An aspartate in a loop just past a helix sat at the center of this site on a DUF2922 domain-containing protein from Clostridia. The binder was a nanobody, numbered here sequentially rather than by an antibody scheme. All structures and outcomes were computed, so every statement about binding is a prediction, not a measurement.

Target sequence: MEYSLSMTFVTETGDKVSMTVSGVKSDITKSEVSALMDTIIAKDVFLSKNGSLTAKYTAQLTQREVTKFDLQ

Starting nanobody: QVQLVESGGALVQPGGSLRLSCAASGFTFSTSYMRWYRQAPGKEREWVAGISPGGDAISYEDSVKGRFTISRDDARNTVYLQMNSLKPEDTAVYYCAAIVRSPGNPYLASKYWGQGTQVTVSS

Predicted complex (target, then binder):
């Protein structure tokens, strides 16, 4: 059972760019997600031709749950 | 009018310390991301440190971690860079930059630059 966090940012050119982090905790809060996104924006990571990240747009937490049936 | 003015650059010996200041005006400082960059002679400008609105999120370039500290004083519209254990390779012009949000659109922002302050680390 694994949780993935998808974070979408706005760039200097107005484009949207997303990043996904696997293996985040199941009880990650809005405050923790916002702080992580703020840390990423504070860092000038050149991700594309669109320039620096300038704003938070959205984020979503996705859970994948697999139930296996043992059918011998 | 957005204005960023850096100060505090000086000549110091290796191992020394400096505190840089960047005084901001003409925009809402408290909602802006602030960053420090530097440009050494003959090199491209590189990111050094950044701080989020409210000061809760801080990031550093690897070569300055543990030696440099970025902070902000929202009451004085000022961001600081405390530089300790300075090395000759820290010699550069240091620039302040602001990510300034557009009034009325939380998804639009512009980047503004200061004029820079010279830091020289030499015996």
């Amino acid at each position: 059972m694994e949780y993935s966090l998808s974070m979408t940012f706005v760039t200097e050119t107005g484009d949207k760019v997303s990043m996904t982090v696997s293996g985040v905790k199941s009880d990650i809060t809005k405050s923790e997600v916002s702080a992580l996104m703020d840390t990423i924006i504070a860092k000038d990571v050149f991700l594309s031709k669109n320039g620096s990240l300038t704003a938070k747009y959205t984020a979503q937490l996705t859970q994948r749950e697999v139930t296996k049936f043992d059918l011998q | 009018q957005v204005q960023l003015v850096e100060s505090g650059g000086a000549l110091v010996q290796p191992g020394g310390s400096l505190r840089l200041s960047c005084a901001a005006s003409g925009f809402t400082f408290s909602t802006s991301y602030m960053r420090w960059y530097r440009q050494a002679p003959g090199k491209e400008r590189e990111w050094v440190a950044g701080i989020s609105p409210g000061g809760d999120a801080i990031s550093y370039e690897d070569s300055v971690k543990g030696r440099f500290t970025i902070s902000r004083d929202d009451a004085r519209n000022t961001v600081y860079l405390q530089m300790n254990s300075l090395k000759p390779e820290d010699t550069a012009v240091y620039y302040c930059a602001a990510i300034v949000r557009s009034p009325g659109n939380p998804y639009l922002a512009s980047k503004y630059w200061g004029q820079g302050t010279q830091v020289t680390v030499s015996s």

That aspartate, the target's Asp44, met the nanobody's Arg35 in CDR1 and its framework residues Tyr37 and Trp47. CDR2 lay along the target's helix, while CDR3 reached its strands and the loop carrying Glu12. This design was the first baseline, the running best against which each round was compared.

Round 1 changed Arg35 to Phe and Tyr107 to Ile, and ranked about level with the baseline. Phe35 rested against the target's Ala42 and Asp44 but lacked arginine's salt bridge to Asp44 and its hydrogen bonds. In CDR3, Ile107 kept contact with target Val10 and lost Tyr57. The contacts did not explain why these losses cost so little, and neither replacement was kept.

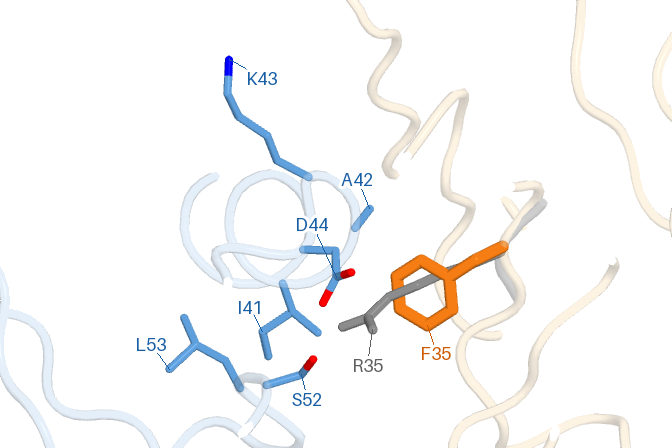
Arg35 to Phe near target Ala42 and Asp44, with the old side chain gray, the new one orange and target residues blue. Dashes in these pictures mark polar contacts in a single prediction; the text follows the consensus of the predictions, so the two can differ.

Round 2 tried Tyr107 to Trp and Lys111 to Asn, leaving the ranking essentially unchanged. The larger ring added contact with the target's Ala55, while Asn111 traded a salt bridge with target Glu12 for a hydrogen bond and lost its bond to target Ser52. Gains and losses may have canceled, and the baseline stood.

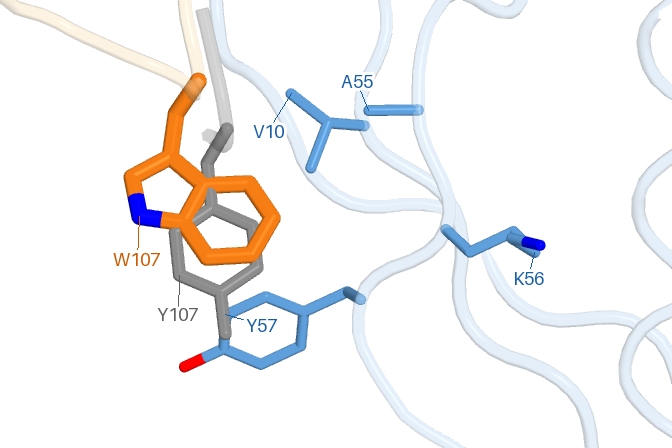
Tyr107 to Trp beside target Val10, Ala55 and Tyr57.

In round 3, Gly50 to Trp with Ala57 to Trp ranked worse. These small CDR2 residues had faced the target's helix, Gly50 grazing Ala42 and Ala57 lying against Asp38 and Thr39. The variant could not be placed reliably, perhaps because two bulky rings did not fit there.

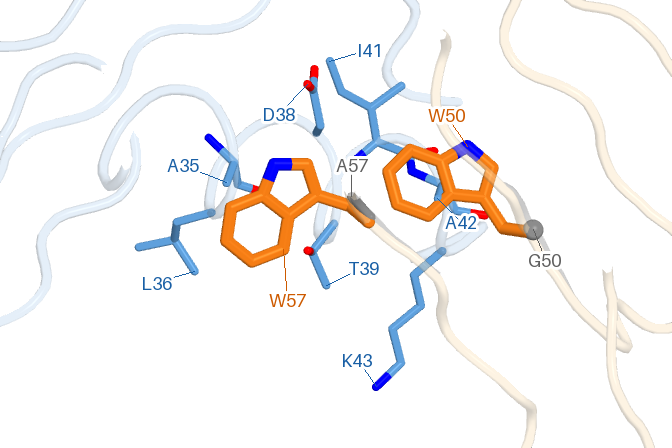
Gly50 to Trp and Ala57 to Trp, overlaid on the earlier pose near target Asp38, Thr39 and Ala42.

Round 4 paired Arg35 to Ile with Ser52 to Arg and ranked lower. Arg35 had hydrogen-bonded to the target's Ser52 and the backbone of Ile41 and Leu53, which isoleucine's side chain cannot do. The nanobody's own Ser52, in CDR2, had sat against target Asp38. The new binding geometry was too uncertain to interpret.

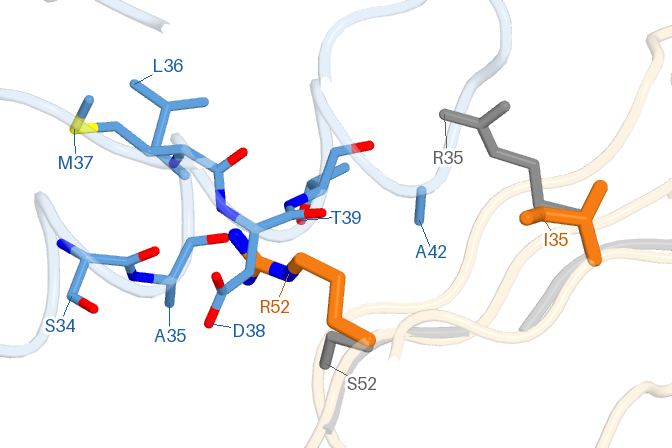
Arg35 to Ile and Ser52 to Arg, superimposed on the earlier pose by target Ala35, Asp38 and Ala42.

Round 5 brought Ser59 to Val and Lys111 to Asn, and the design ranked better. In CDR2, Val59 gave up a hydrogen bond to the target's Thr39 backbone but nestled against Thr39, Ala42 and Lys43, plausibly a good setting for a small nonpolar group. Asn111 hydrogen-bonded to target Glu12 and Ser52 without lysine's salt bridge. Both entered the baseline, their separate contributions unknown.

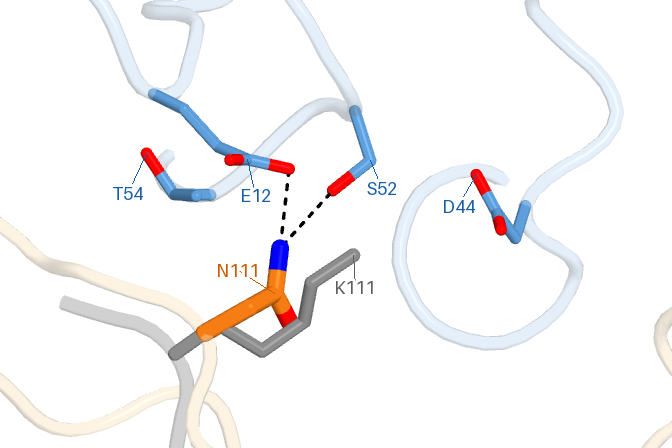
Lys111 to Asn among target Glu12, Ser52 and Thr54.

Arg35 to Leu and Tyr107 to Asp, in round 6, ranked far worse. Leucine could not supply arginine's hydrogen bonds, and aspartate put a charge where a ring had leaned on the target's Tyr57. Either might explain why no dependable complex emerged.

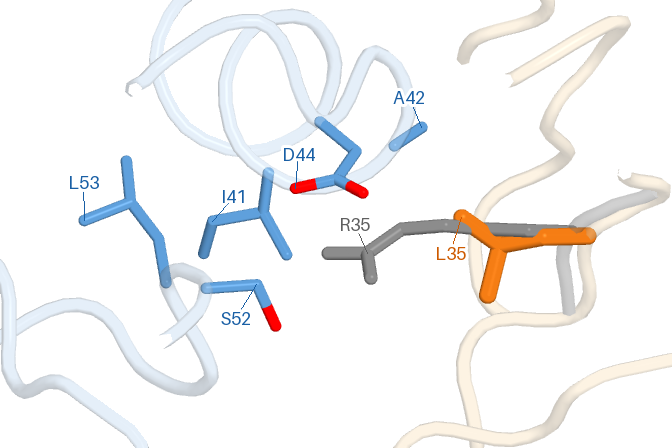
Arg35 to Leu, laid over the earlier pose near target Ile41, Asp44 and Leu53.

Round 7 changed Tyr33 to Trp and Ala57 to Gly, which was expected to reduce affinity sharply. Tyr33, in CDR1, had hydrogen-bonded to the target's Asp38 and touched Ile41 and Ala42. Tryptophan lacked its hydroxyl, and glycine removed the methyl group facing target Thr39. Where this variant would sit remained unclear.

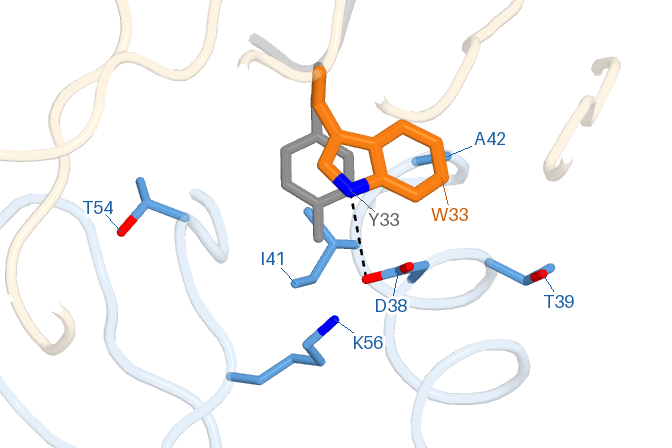
Tyr33 to Trp beside target Asp38, Ile41 and Ala42.

With Arg35 to Tyr and Tyr107 to Phe, round 8 ranked far lower. Phe107 preserved a ring, while Tyr35 removed the positive charge beside the target's Asp44. Yet a ring at position 35 had been tolerated in round 1, and without a trustworthy structure the difference went unexplained.

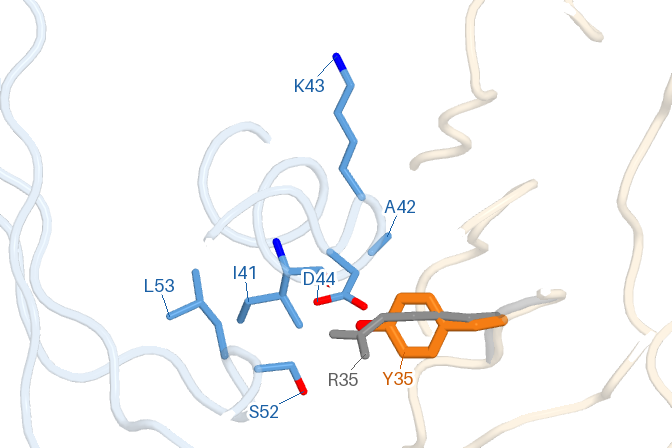
Arg35 to Tyr, overlaid on the earlier pose by target Asp44, Ser52 and Leu53.

Round 9, Tyr33 to Thr plus Ala57 to Ser, ranked worse. Thr33 still touched the target's Ile41 and Ala42, and Ser57 gained a hydrogen bond to Thr39. Both lost contact with target Asp38, suggesting that this mattered more than the added bond.

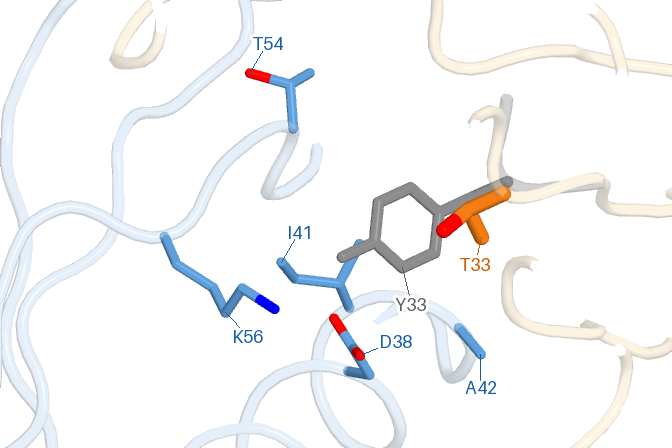
Tyr33 to Thr near target Asp38, Ile41 and Ala42.

Round 10 combined Ile99 to Ser with Tyr107 to Trp and ranked lower. In CDR3, Ile99 had rested on the target's strand residue Thr54, which the shorter serine scarcely reached. Trp107 merely kept the contact with target Tyr57, and Arg35 lost its bond to target Ser52. Looser packing over the strand was a plausible cause.

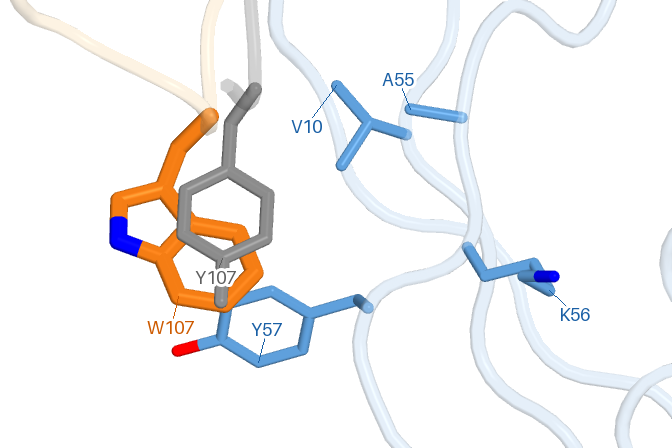
Tyr107 to Trp with target Val10, Lys56 and Tyr57.

In round 11, Leu108 to Arg and Ser110 to Tyr were expected to enhance affinity. Neither CDR3 position had made lasting contact before. Arg108 now hydrogen-bonded to the target's Glu12 backbone and touched Gly14, while Tyr110 only brushed Glu12. The nanobody's Ala109 also gained a backbone hydrogen bond to target Thr54, so the loop may have settled more snugly. Both replacements joined the baseline.

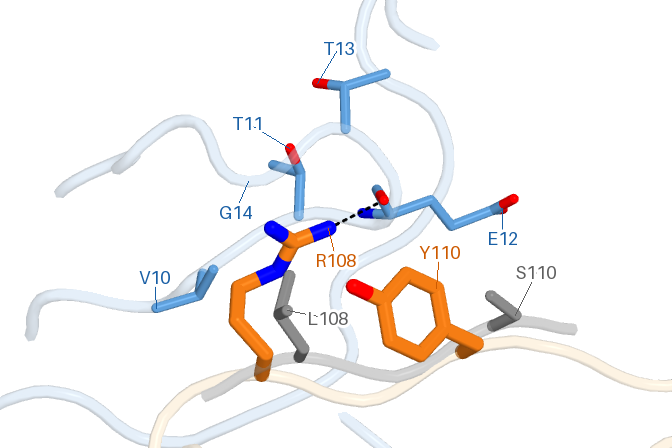
Leu108 to Arg and Ser110 to Tyr beside target Glu12 and Gly14.

Round 12 tested Ala57 to His and Arg108 to Met, and ranked far worse. His57 reached the target's Ala35 but lost Thr39, and the nanobody's Ser52 came away from target Asp38. Met108 found no stable partner, and Ala109's bond to target Thr54 disappeared. Both ends of the interface seemed to suffer.

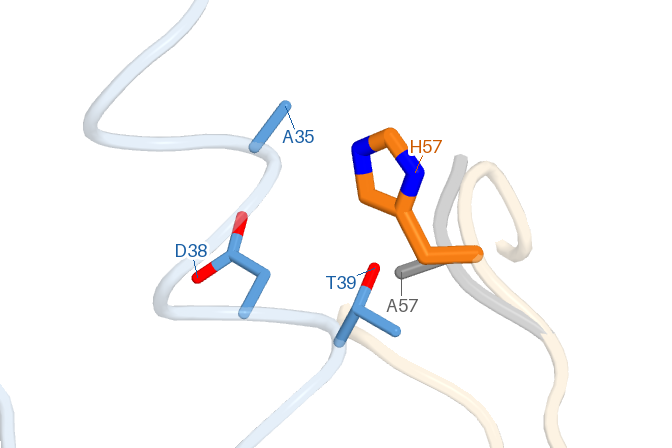
Ala57 to His against target Ala35, Asp38 and Thr39.

Arg108 to Leu and Asn111 to Leu ranked higher in round 13. The restored Leu108 only skimmed the target's Val10, while Leu111 lay against Glu12 without asparagine's hydrogen bonds. Leucine may have suited the carbon portion of that glutamate, though the contacts did not clearly explain the gain. This became the baseline.

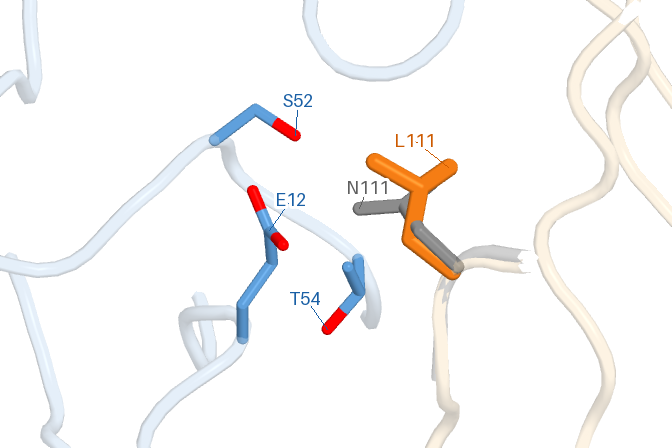
Asn111 to Leu near target Glu12, Ser52 and Thr54.

Round 14 changed Ala57 to Val and Leu111 to Gln, and ranked lower. Val57 added contact with the target's Ala35, and Arg35 formed a salt bridge with Asp44, but Gln111 made only glancing contact with target Glu12. Lost packing at 111 or crowding at 57 could have outweighed the additions.

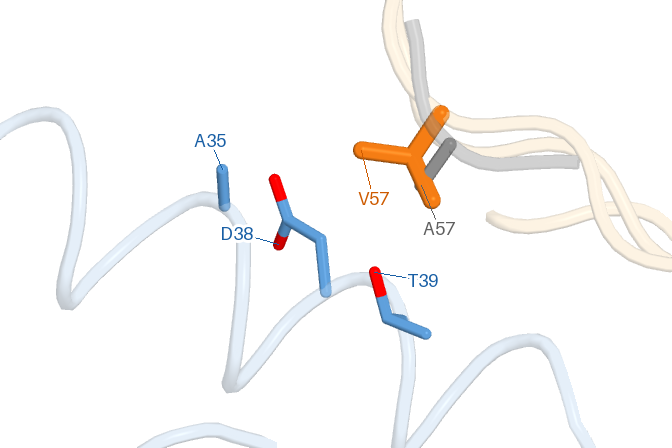
Ala57 to Val beside target Ala35, Asp38 and Thr39.

In round 15, Tyr33 to Phe with Ser52 to Met ranked far worse. Phenylalanine removed the hydroxyl that had bonded to the target's Asp38, and methionine put a longer, nonpolar chain by the same acid. That may have left Asp38 poorly partnered, although no reliable arrangement was found.

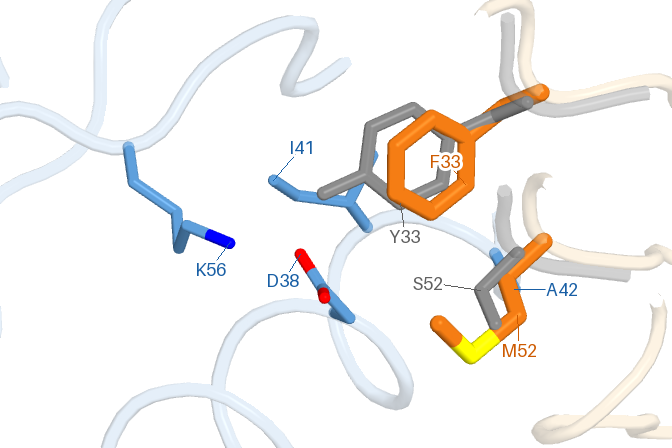
Tyr33 to Phe and Ser52 to Met near target Asp38 and Ile41.

Round 16 introduced Tyr33 to Ser and Arg35 to Trp, and a large drop in affinity was predicted. Serine was probably too short to reach the target's Asp38, and tryptophan was unlikely to reproduce arginine's bonds to the target backbone at Ile41, Lys43 and Leu53. The variant's placement was uncertain.

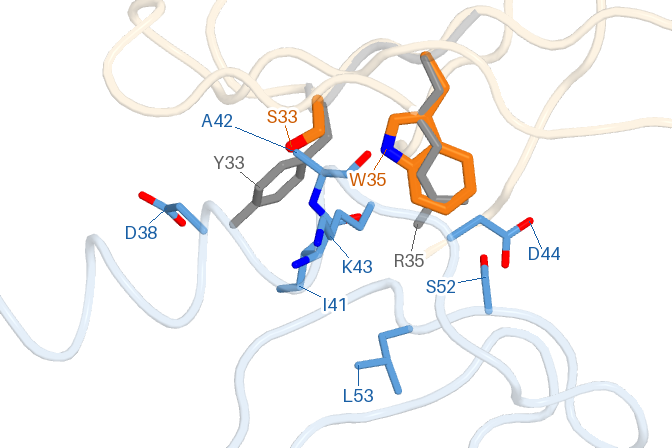
Tyr33 to Ser and Arg35 to Trp, superimposed on the earlier pose by target Asp38, Ile41 and Asp44.

Ser52 to Tyr and Val59 to Glu ranked far lower in round 17. Tyrosine may have crowded the target's Asp38, while glutamate brought a charge to where valine had met target Ala42 and Lys43. No convincing complex was available to check either idea.

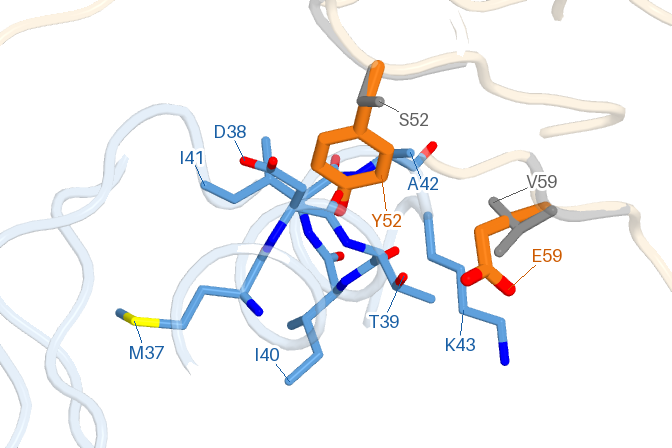
Ser52 to Tyr and Val59 to Glu, laid over the earlier pose near target Asp38, Ala42 and Lys43.

Round 18 tried Tyr33 to Arg and Ser52 to Ile, and ranked far worse. Both original residues had touched the target's Asp38. Arginine could in principle pair with that acid, but the variant found no well-defined position, hinting that opposite charge could not make up for altered shape.

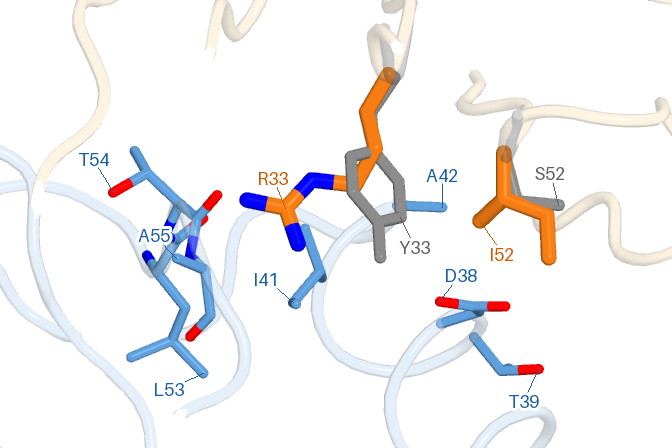
Tyr33 to Arg and Ser52 to Ile, overlaid on the earlier pose by target Asp38, Ile41 and Ala42.

The best design came from round 13 and carried Ser59 to Val, Ser110 to Tyr and Lys111 to Leu. It ranked far better than the start, with moderate confidence in its predicted interface.

Final nanobody: QVQLVESGGALVQPGGSLRLSCAASGFTFSTSYMRWYRQAPGKEREWVAGISPGGDAIVYEDSVKGRFTISRDDARNTVYLQMNSLKPEDTAVYYCAAIVRSPGNPYLAYLYWGQGTQVTVSS

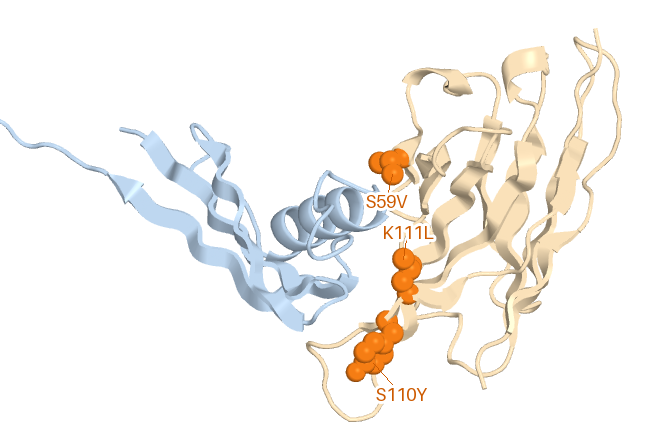
The final complex, with the target pale blue, the nanobody pale orange and side chains that differ from the start as orange spheres.

The predictions favored a polar core, with Tyr33 bonding to the target's Asp38, and Arg35, Tyr37 and Trp47 gathered around target Asp44. Against the helix, they favored small residues at nanobody positions 50, 52 and 57, with a compact nonpolar valine at 59. In CDR3 they leaned toward packing, with Ile99 and Ala109 on target Thr54, a ring at 107 on target Tyr57, and Leu111 on target Glu12, where no salt bridge appeared necessary.

Designs that added bulk at 50, 52 or 57, replaced Tyr33 or shortened Ile99 all ranked lower, as did those with an acid at 59 or 107 and most that replaced Arg35. Because replacements always came in pairs, these were patterns to avoid rather than isolated effects of single residues.